The target was a nucleotidyltransferase domain-containing protein from Oscillospiraceae. The site spanned strands, helices and loops, with hydrophobic side chains lying among acidic and basic ones.

Target sequence: MTESVKNELSDICRIIDATVDTEKIYLFGSYAYGTPTDDSDYDLCVIIPENSMRPADAVKAIRRALFSAQSVPLDVIVYRSNAFHQRAEHASLERKIAREGVLLYEHRLEQRMA

Starting 80-residue minibinder: QRYENYSEEELFYKYQHIYFRYKRAKRSGGASKSELLPLLEDLFYIFRALAARFGDDDDDDDDDDFFDFDFFRREWAALR

The two are predicted to dock like this:
């Protein structure tokens, strides 16, 4: 992953965390698995707390916040923490993300320095 | 109907899965119309079911942040 891509994803993560209450953000898809093309989007999976807004509303809020702030095509999916981990217990998109995705952001006191 | 036993949140997660299945199948360059069209129909159907469950007018911005109507129209026209 190039330095330019890393910087852009860092800015995107900062915007997402400022928009919704965020536990984790994973990069998945072609940029995470090493096969991006000119048509590739950034694929982001955002994990939100159980007591936050509805996942559908979070997607709407995030897309609005990023529409004016960046130019690279972006797809965002959102899960509550428990639902993501339960779904990752089986062969699934969520398991692939949890095991092979790139953790870009994690909201933990001792891990917040990244 | 088909999604009657799904909660609002489970329907949304189903939407996200089908959207990525459609996108991946199309971008891999090998999916036929007969493979893509049912996925696109499911996306629209799930969107309608979710909109009914939200029960209000949150779409006054017309940004389509949750459901991209322009994307759906383009893909539907291309597959007809």
């Amino acid at each position: 992953m190039t330095e330019s891509v890393k910087n852009e994803l860092s800015d995107i993560c900062r915007i997402i965390d400022a928009t919704v209450d965020t536990e984790k953000i994973y990069l998945f898809g072609s940029y995470a698995y090493g096969t991006p093309t000119d048509d590739s989007d950034y694929d982001l999976c955002v994990i939100i707390p159980e007591n936050s807004m509805r996942p559908a509303d979070a997607v709407k809020a995030i897309r609005r916040a990023l529409f004016s702030a960046q130019s690279v095509p972006l797809d965002v999916i959102v899960y509550r923490s428990n639902a993501f981990h339960q779904r990752a217990e089986h062969a699934s998109l969520e398991r692939k993300i949890a095991r092979e995705g790139v953790l870009l952001y994690e909201h933990r006191l001792e891990q917040r320095m990244a | 109907q088909r999604y009657e036993n799904y909660s609002e949140e489970e329907l949304f997660y189903k939407y996200q899965h089908i959207y990525f299945r459609y996108k991946r199948a199309k971008r891999s360059g090998g999916a036929s119309k007969s493979e893509l069209l049912p996925l696109l129909e499911d996306l629209f159907y799930i969107f309608r079911a979710l909109a009914a469950r939200f029960g209000d007018d949150d779409d006054d911005d017309d940004d389509d942040d949750f459901f991209d109507f322009d994307f759906f129209r383009r893909e539907w026209a291309a597959l007809r």

All structures and effects on binding were computed, so they are plausible estimates rather than measurements. Each variant was made from the best design so far, called the reference, and compared with it. Swaps always refer to the binder.

## Variant 1: H17I and F54H

In the binder's first helix, His17 grazed target Leu93; in its second, Phe54 rested on target Arg54 and Ala56. The double swap ranked better and became the reference. Ile17 packed against Leu93, whereas His54 made no lasting contact, and binder Tyr19 lost its hold on target Asp75. Better hydrophobic pairing at position 17 may have outweighed the losses, although neither swap was tested alone.

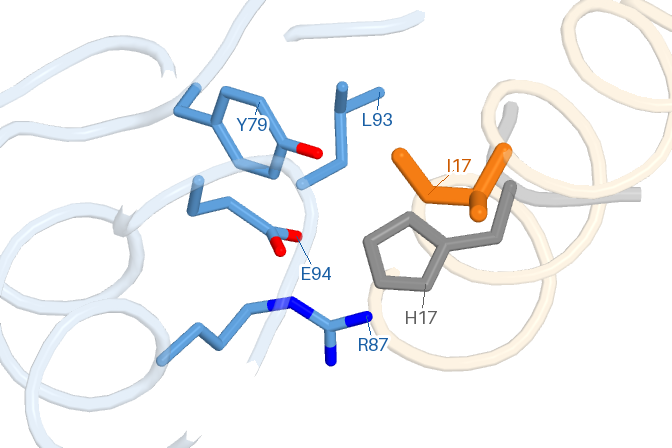
H17I near target Leu93, with the old side chain gray, the new one orange and target residues blue. The close-ups each come from a single predicted structure, whose polar contacts are dashed; a bond that most other predictions lack is treated as absent in the text.

## Variant 2: Y13W

Binder Tyr13, in the first helix, lay against target Pro55, Tyr79 and Ala83 and hydrogen-bonded to the Arg80 backbone. Tryptophan ranked far worse. The binder could not be placed reliably, perhaps because this niche suited tyrosine's shape and hydroxyl.

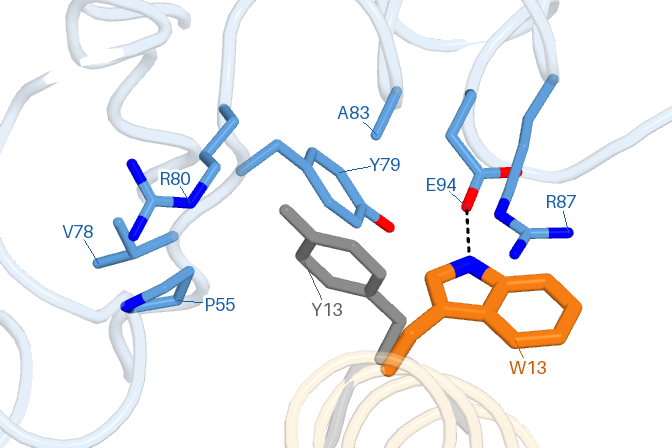
Y13W among target Pro55, Tyr79, Arg80 and Ala83.

## Variant 3: E9D and K23R

Along the first helix, Glu9 touched target Pro55 and formed a salt bridge with Arg80, while binder Lys23 paired with target Asp41 and Asp75. The modelled interaction got weaker. The salt bridges survived, but Asp9 no longer packed against Arg80, nor Arg23 against Asp75. Aspartate's shorter reach was a possible cause.

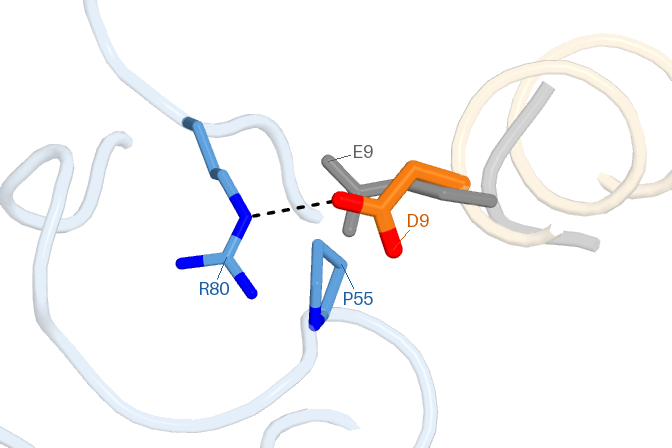
E9D beside target Pro55 and Arg80.

## Variant 4: F20L

Phe20, in the binder's first helix, contacted target Phe28, Asp43 and Leu93. With leucine the ranking hardly moved, and the reference stayed. Leu20 met target Phe28, Asp75 and Ile77, apparently an even trade in packing.

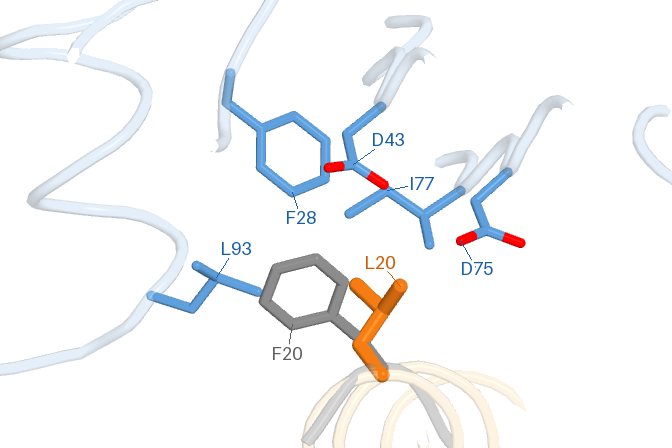
F20L with target Phe28, Asp43, Asp75, Ile77 and Leu93.

## Variant 5: F20W

The same Phe20, against target Phe28, Asp43 and Leu93, became tryptophan. This swap was predicted to stabilize the complex and was carried forward. Trp20 kept those partners, reached target Asp75 and hydrogen-bonded to Asp43. A broad ring with an NH donor probably suited this partly hydrophobic, partly acidic surface.

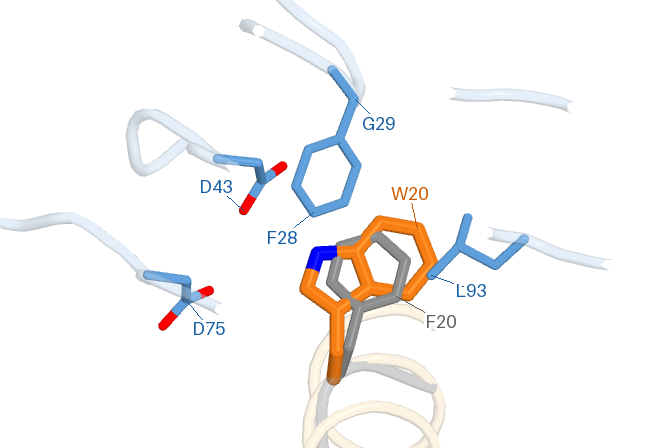
F20W with target Phe28, Asp43, Asp75 and Leu93.

## Variant 6: R27K and D62E

Arg27, in the first helix, touched target Asp39 and paired with Asp41; binder loop residue Asp62 had no regular partner. The variant ranked about the same and was set aside. Lys27 preserved the salt bridge and hydrogen-bonded to the Asp39 backbone, while Glu62 stayed free, consistent with both swaps conserving charge.

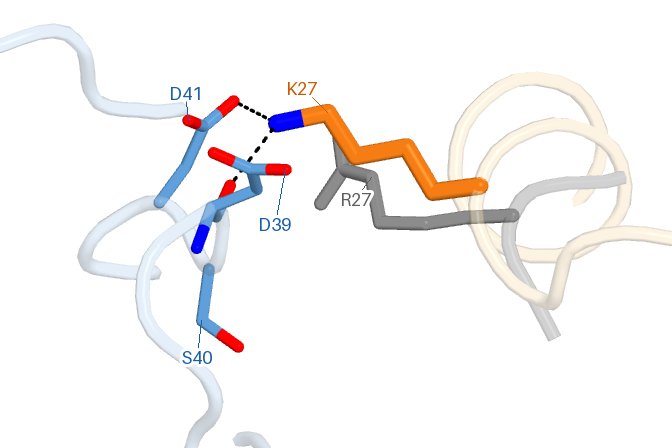
R27K near target Asp39, Ser40 and Asp41.

## Variant 7: K14E

Lys14, in the first helix, only brushed target Arg87. The glutamate variant was expected to be a stronger binder and became the reference. Glu14 formed a salt bridge with Arg87, so the gain probably came from turning repulsion into attraction.

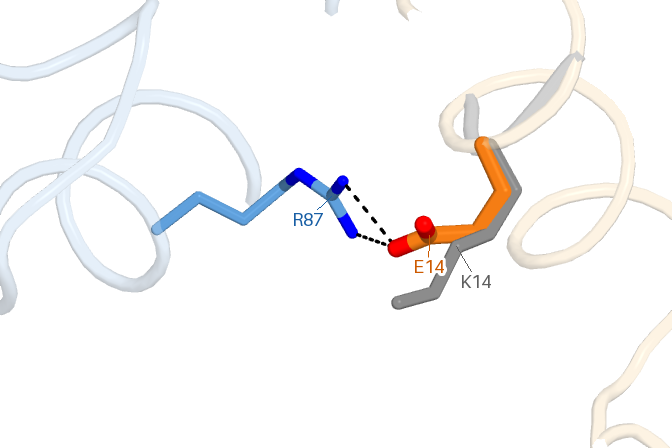
K14E beside target Arg87.

## Variant 8: D63K

Binder loop residue Asp63 hydrogen-bonded through its backbone to target Lys60. Lysine left predicted binding essentially unchanged and was not kept. Lys63 found no consistent partner, suggesting that the original bond contributed little.

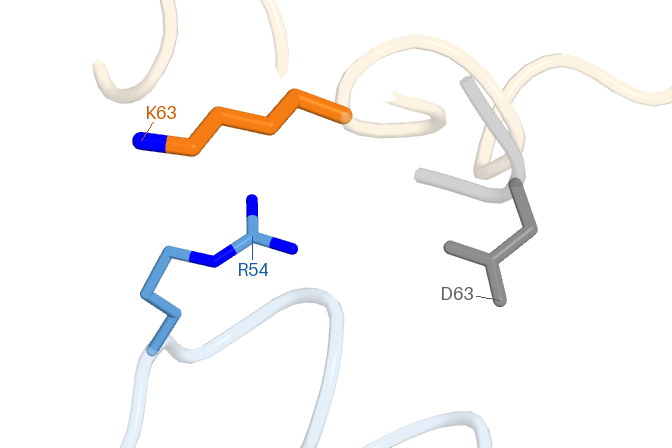
D63K near target Arg54, with the old binder laid onto the new pose.

## Variant 9: Y13I and G30K

Binder Tyr13 sat among target Pro55, Tyr79, Ala83 and Arg87 and bonded to the Arg80 backbone; Gly30, in a binder loop, had no lasting contact. Together the swaps were predicted to destabilize the complex. Ile13 retained only Tyr79 and Arg87, Lys30 stayed free, and binder Glu9 lost its packing. Removing tyrosine's ring and hydroxyl was the likelier cause, though this was not isolated.

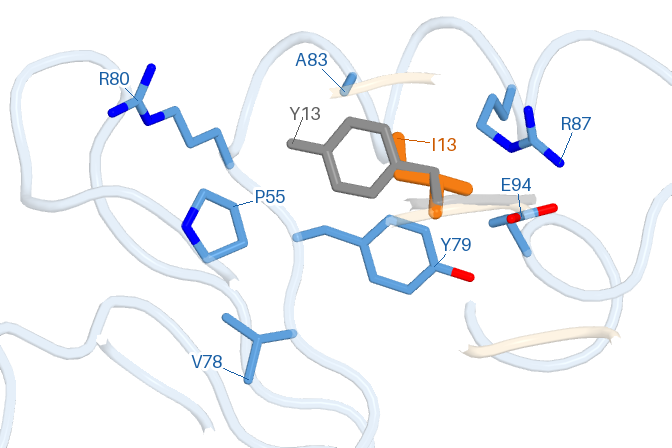
Y13I among target Pro55, Tyr79, Arg80, Ala83 and Arg87.

## Variant 10: D70A

Asp70, in the binder's third helix, made no sustained contact with the target. Alanine ranked level with the reference, which was retained. Ala70 was equally uninvolved, and a new salt bridge between binder Asp65 and target Lys60 brought no evident benefit.

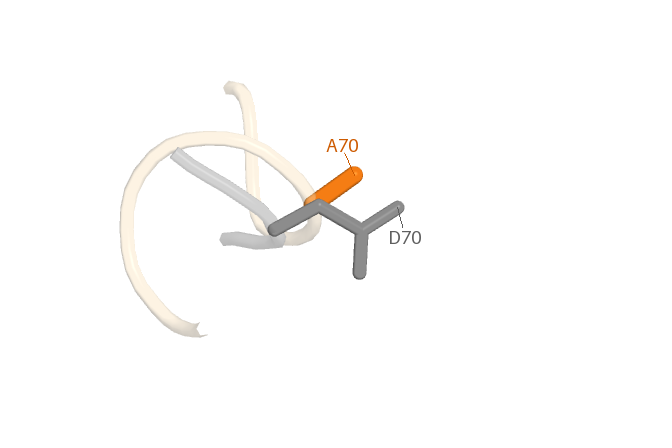
D70A, with no target residue near enough to draw.

## Variant 11: Y19F and K23R

In the first helix, Tyr19 lacked a regular partner and Lys23 now paired only with target Asp75. The modelled interaction was about as strong as before, and neither swap was adopted. Phe19 remained unengaged, while Arg23 bridged target Asp41 and Asp75 to no apparent advantage.

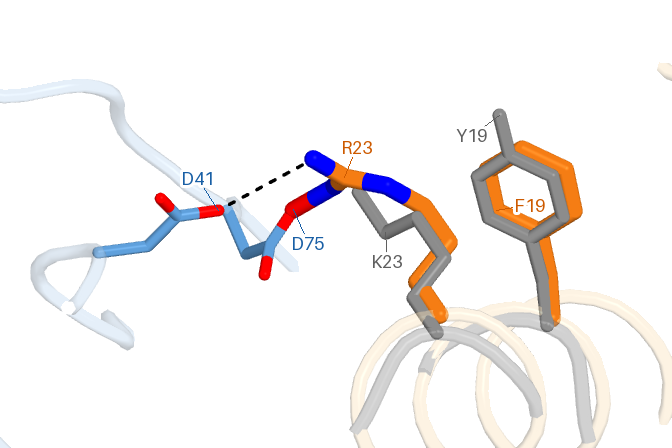
K23R and Y19F with target Asp41 and Asp75.

## Variant 12: K23R

Binder Lys23, the partner of target Asp75, was next swapped alone. The ranking was similar, so lysine stayed. Arg23 again added target Asp41, possibly too exposed to water for the pairing to matter. This neutrality pointed to E9D as the liability in variant 3, although the reference had since changed.

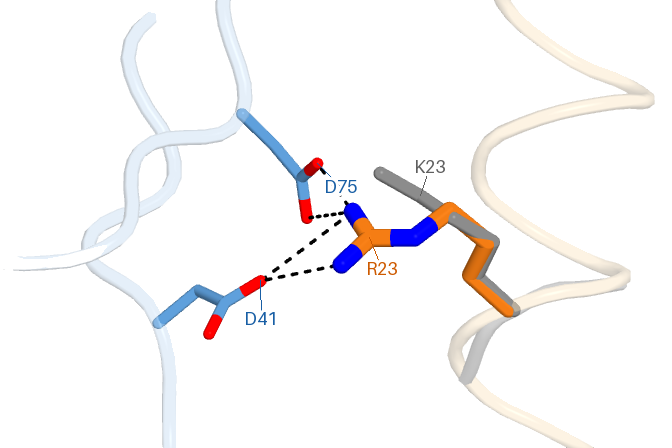
K23R beside target Asp41 and Asp75.

## Variant 13: Q16F

Gln16, midway along the first helix, lay against target Ile77 and hydrogen-bonded to the backbone of Val78. The phenylalanine variant was expected to be a much weaker binder. No dependable arrangement of the complex emerged. A bulky ring unable to hydrogen-bond presumably fitted poorly against this target strand.

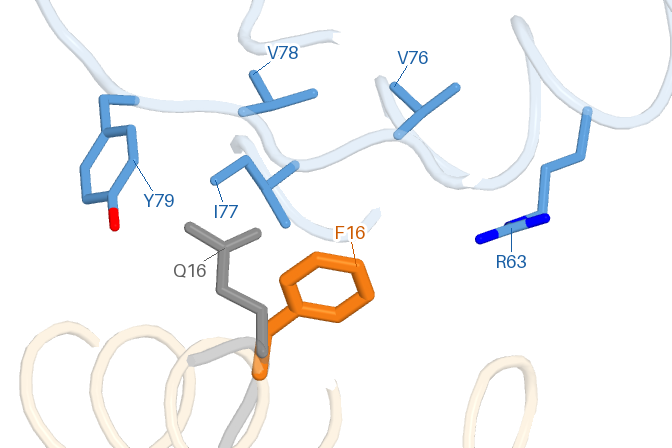
Q16F near target Ile77 and Val78, with the variant laid onto the earlier design's pose.

## Variant 14: E9N

Binder Glu9 rested on target Pro55 and Arg80, forming a salt bridge with the latter. With asparagine, the modelled interaction got far weaker. Asn9 kept only Pro55. Losing both charge and reach could explain why this fared worse than the variant containing Asp9, which had kept the bridge.

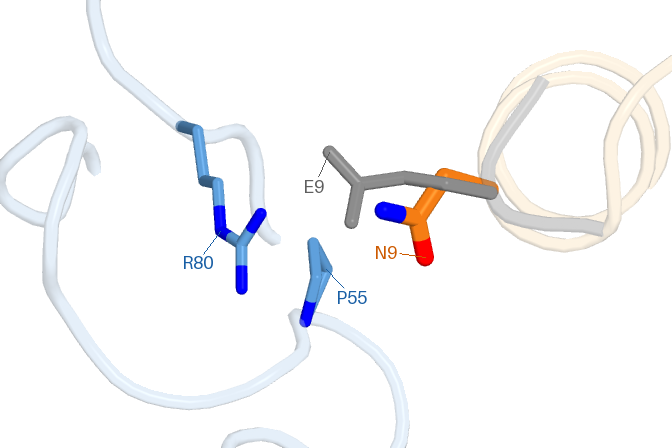
E9N beside target Pro55 and Arg80.

## Variant 15: K23D and R27K

Binder Lys23 and Arg27 paired with target Asp75 and Asp41, respectively. Predicted stability barely changed, and the reference stood. Lys27 maintained its bridge, but Asp23 sat close to both target aspartates. The contacts did not explain why these like charges were tolerated.

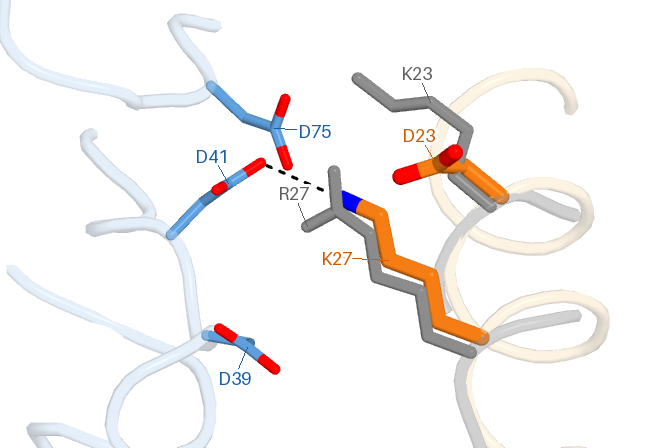
R27K and K23D with target Asp39, Asp41 and Asp75.

## Variant 16: R21G and K23P

In the first helix, Arg21 skimmed target Leu93 and Lys23 paired with target Asp75. This variant ranked on a par with the reference and was not retained. Neither new residue engaged the target, and binder Arg27 lost its salt bridge. Those charge pairs seemed dispensable, though tolerance of glycine and proline, which usually weaken helices, went unexplained.

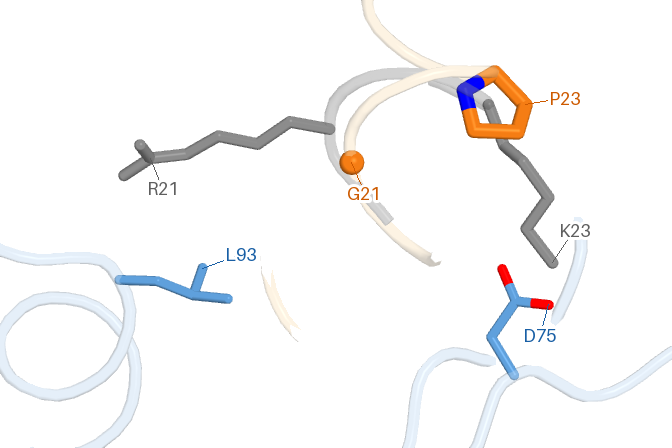
K23P and R21G with target Asp75 and Leu93.

## Variant 17: E9P and Y13F

Binder Glu9 paired with target Arg80, whose backbone accepted a hydrogen bond from binder Tyr13; both also touched target Pro55. The swaps were predicted to destabilize the complex severely, and the binder's placement became uncertain. Removing the carboxylate and hydroxyl probably broke both links to Arg80, and proline may have disturbed the helix, but these effects could not be separated.

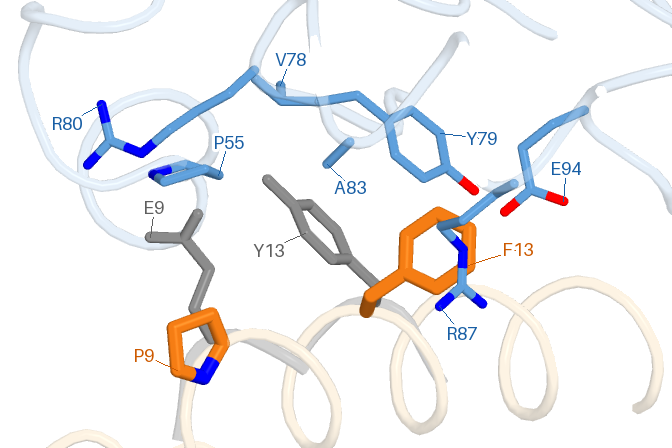
Y13F and E9P near target Pro55, Tyr79 and Arg80, with the variant laid onto the earlier design's pose.

## Final design and target preferences

The best design was variant 7, carrying K14E, H17I, F20W and F54H. It ranked far better than the start, and its interface was predicted with confidence.

Final sequence: QRYENYSEEELFYEYQIIYWRYKRAKRSGGASKSELLPLLEDLFYIFRALAARHGDDDDDDDDDDFFDFDFFRREWAALR

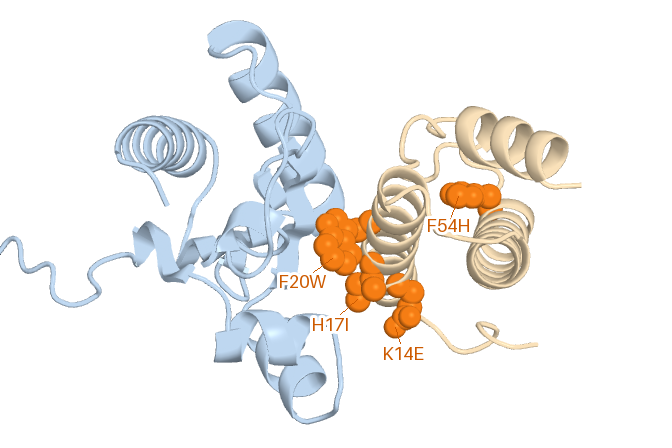
The final complex, with the target pale blue, the binder pale orange and side chains that differ from the start as orange spheres.

The predictions favored an interface carried by the binder's first helix. Its most sensitive positions appeared to be Glu9, a long acidic side chain reaching target Arg80, and Tyr13 and Gln16, which combined packing with hydrogen bonds to the target backbone. Also favored were an acid at position 14 facing target Arg87, tryptophan at 20 against target Phe28 and Asp43, and probably a hydrophobic residue at 17 against target Leu93. Binder Glu8 paired with target Arg54, and binder Phe12 covered target Pro55, Ala56 and Val59, but neither was varied.

The predictions argued against neutralizing or probably even shortening Glu9, reshaping Tyr13, or putting a bulky nonpolar ring at position 16. Binder positions 19, 21, 23, 27, 62, 63 and 70 tolerated the swaps tried, and an extra salt bridge from position 23 brought no predicted gain.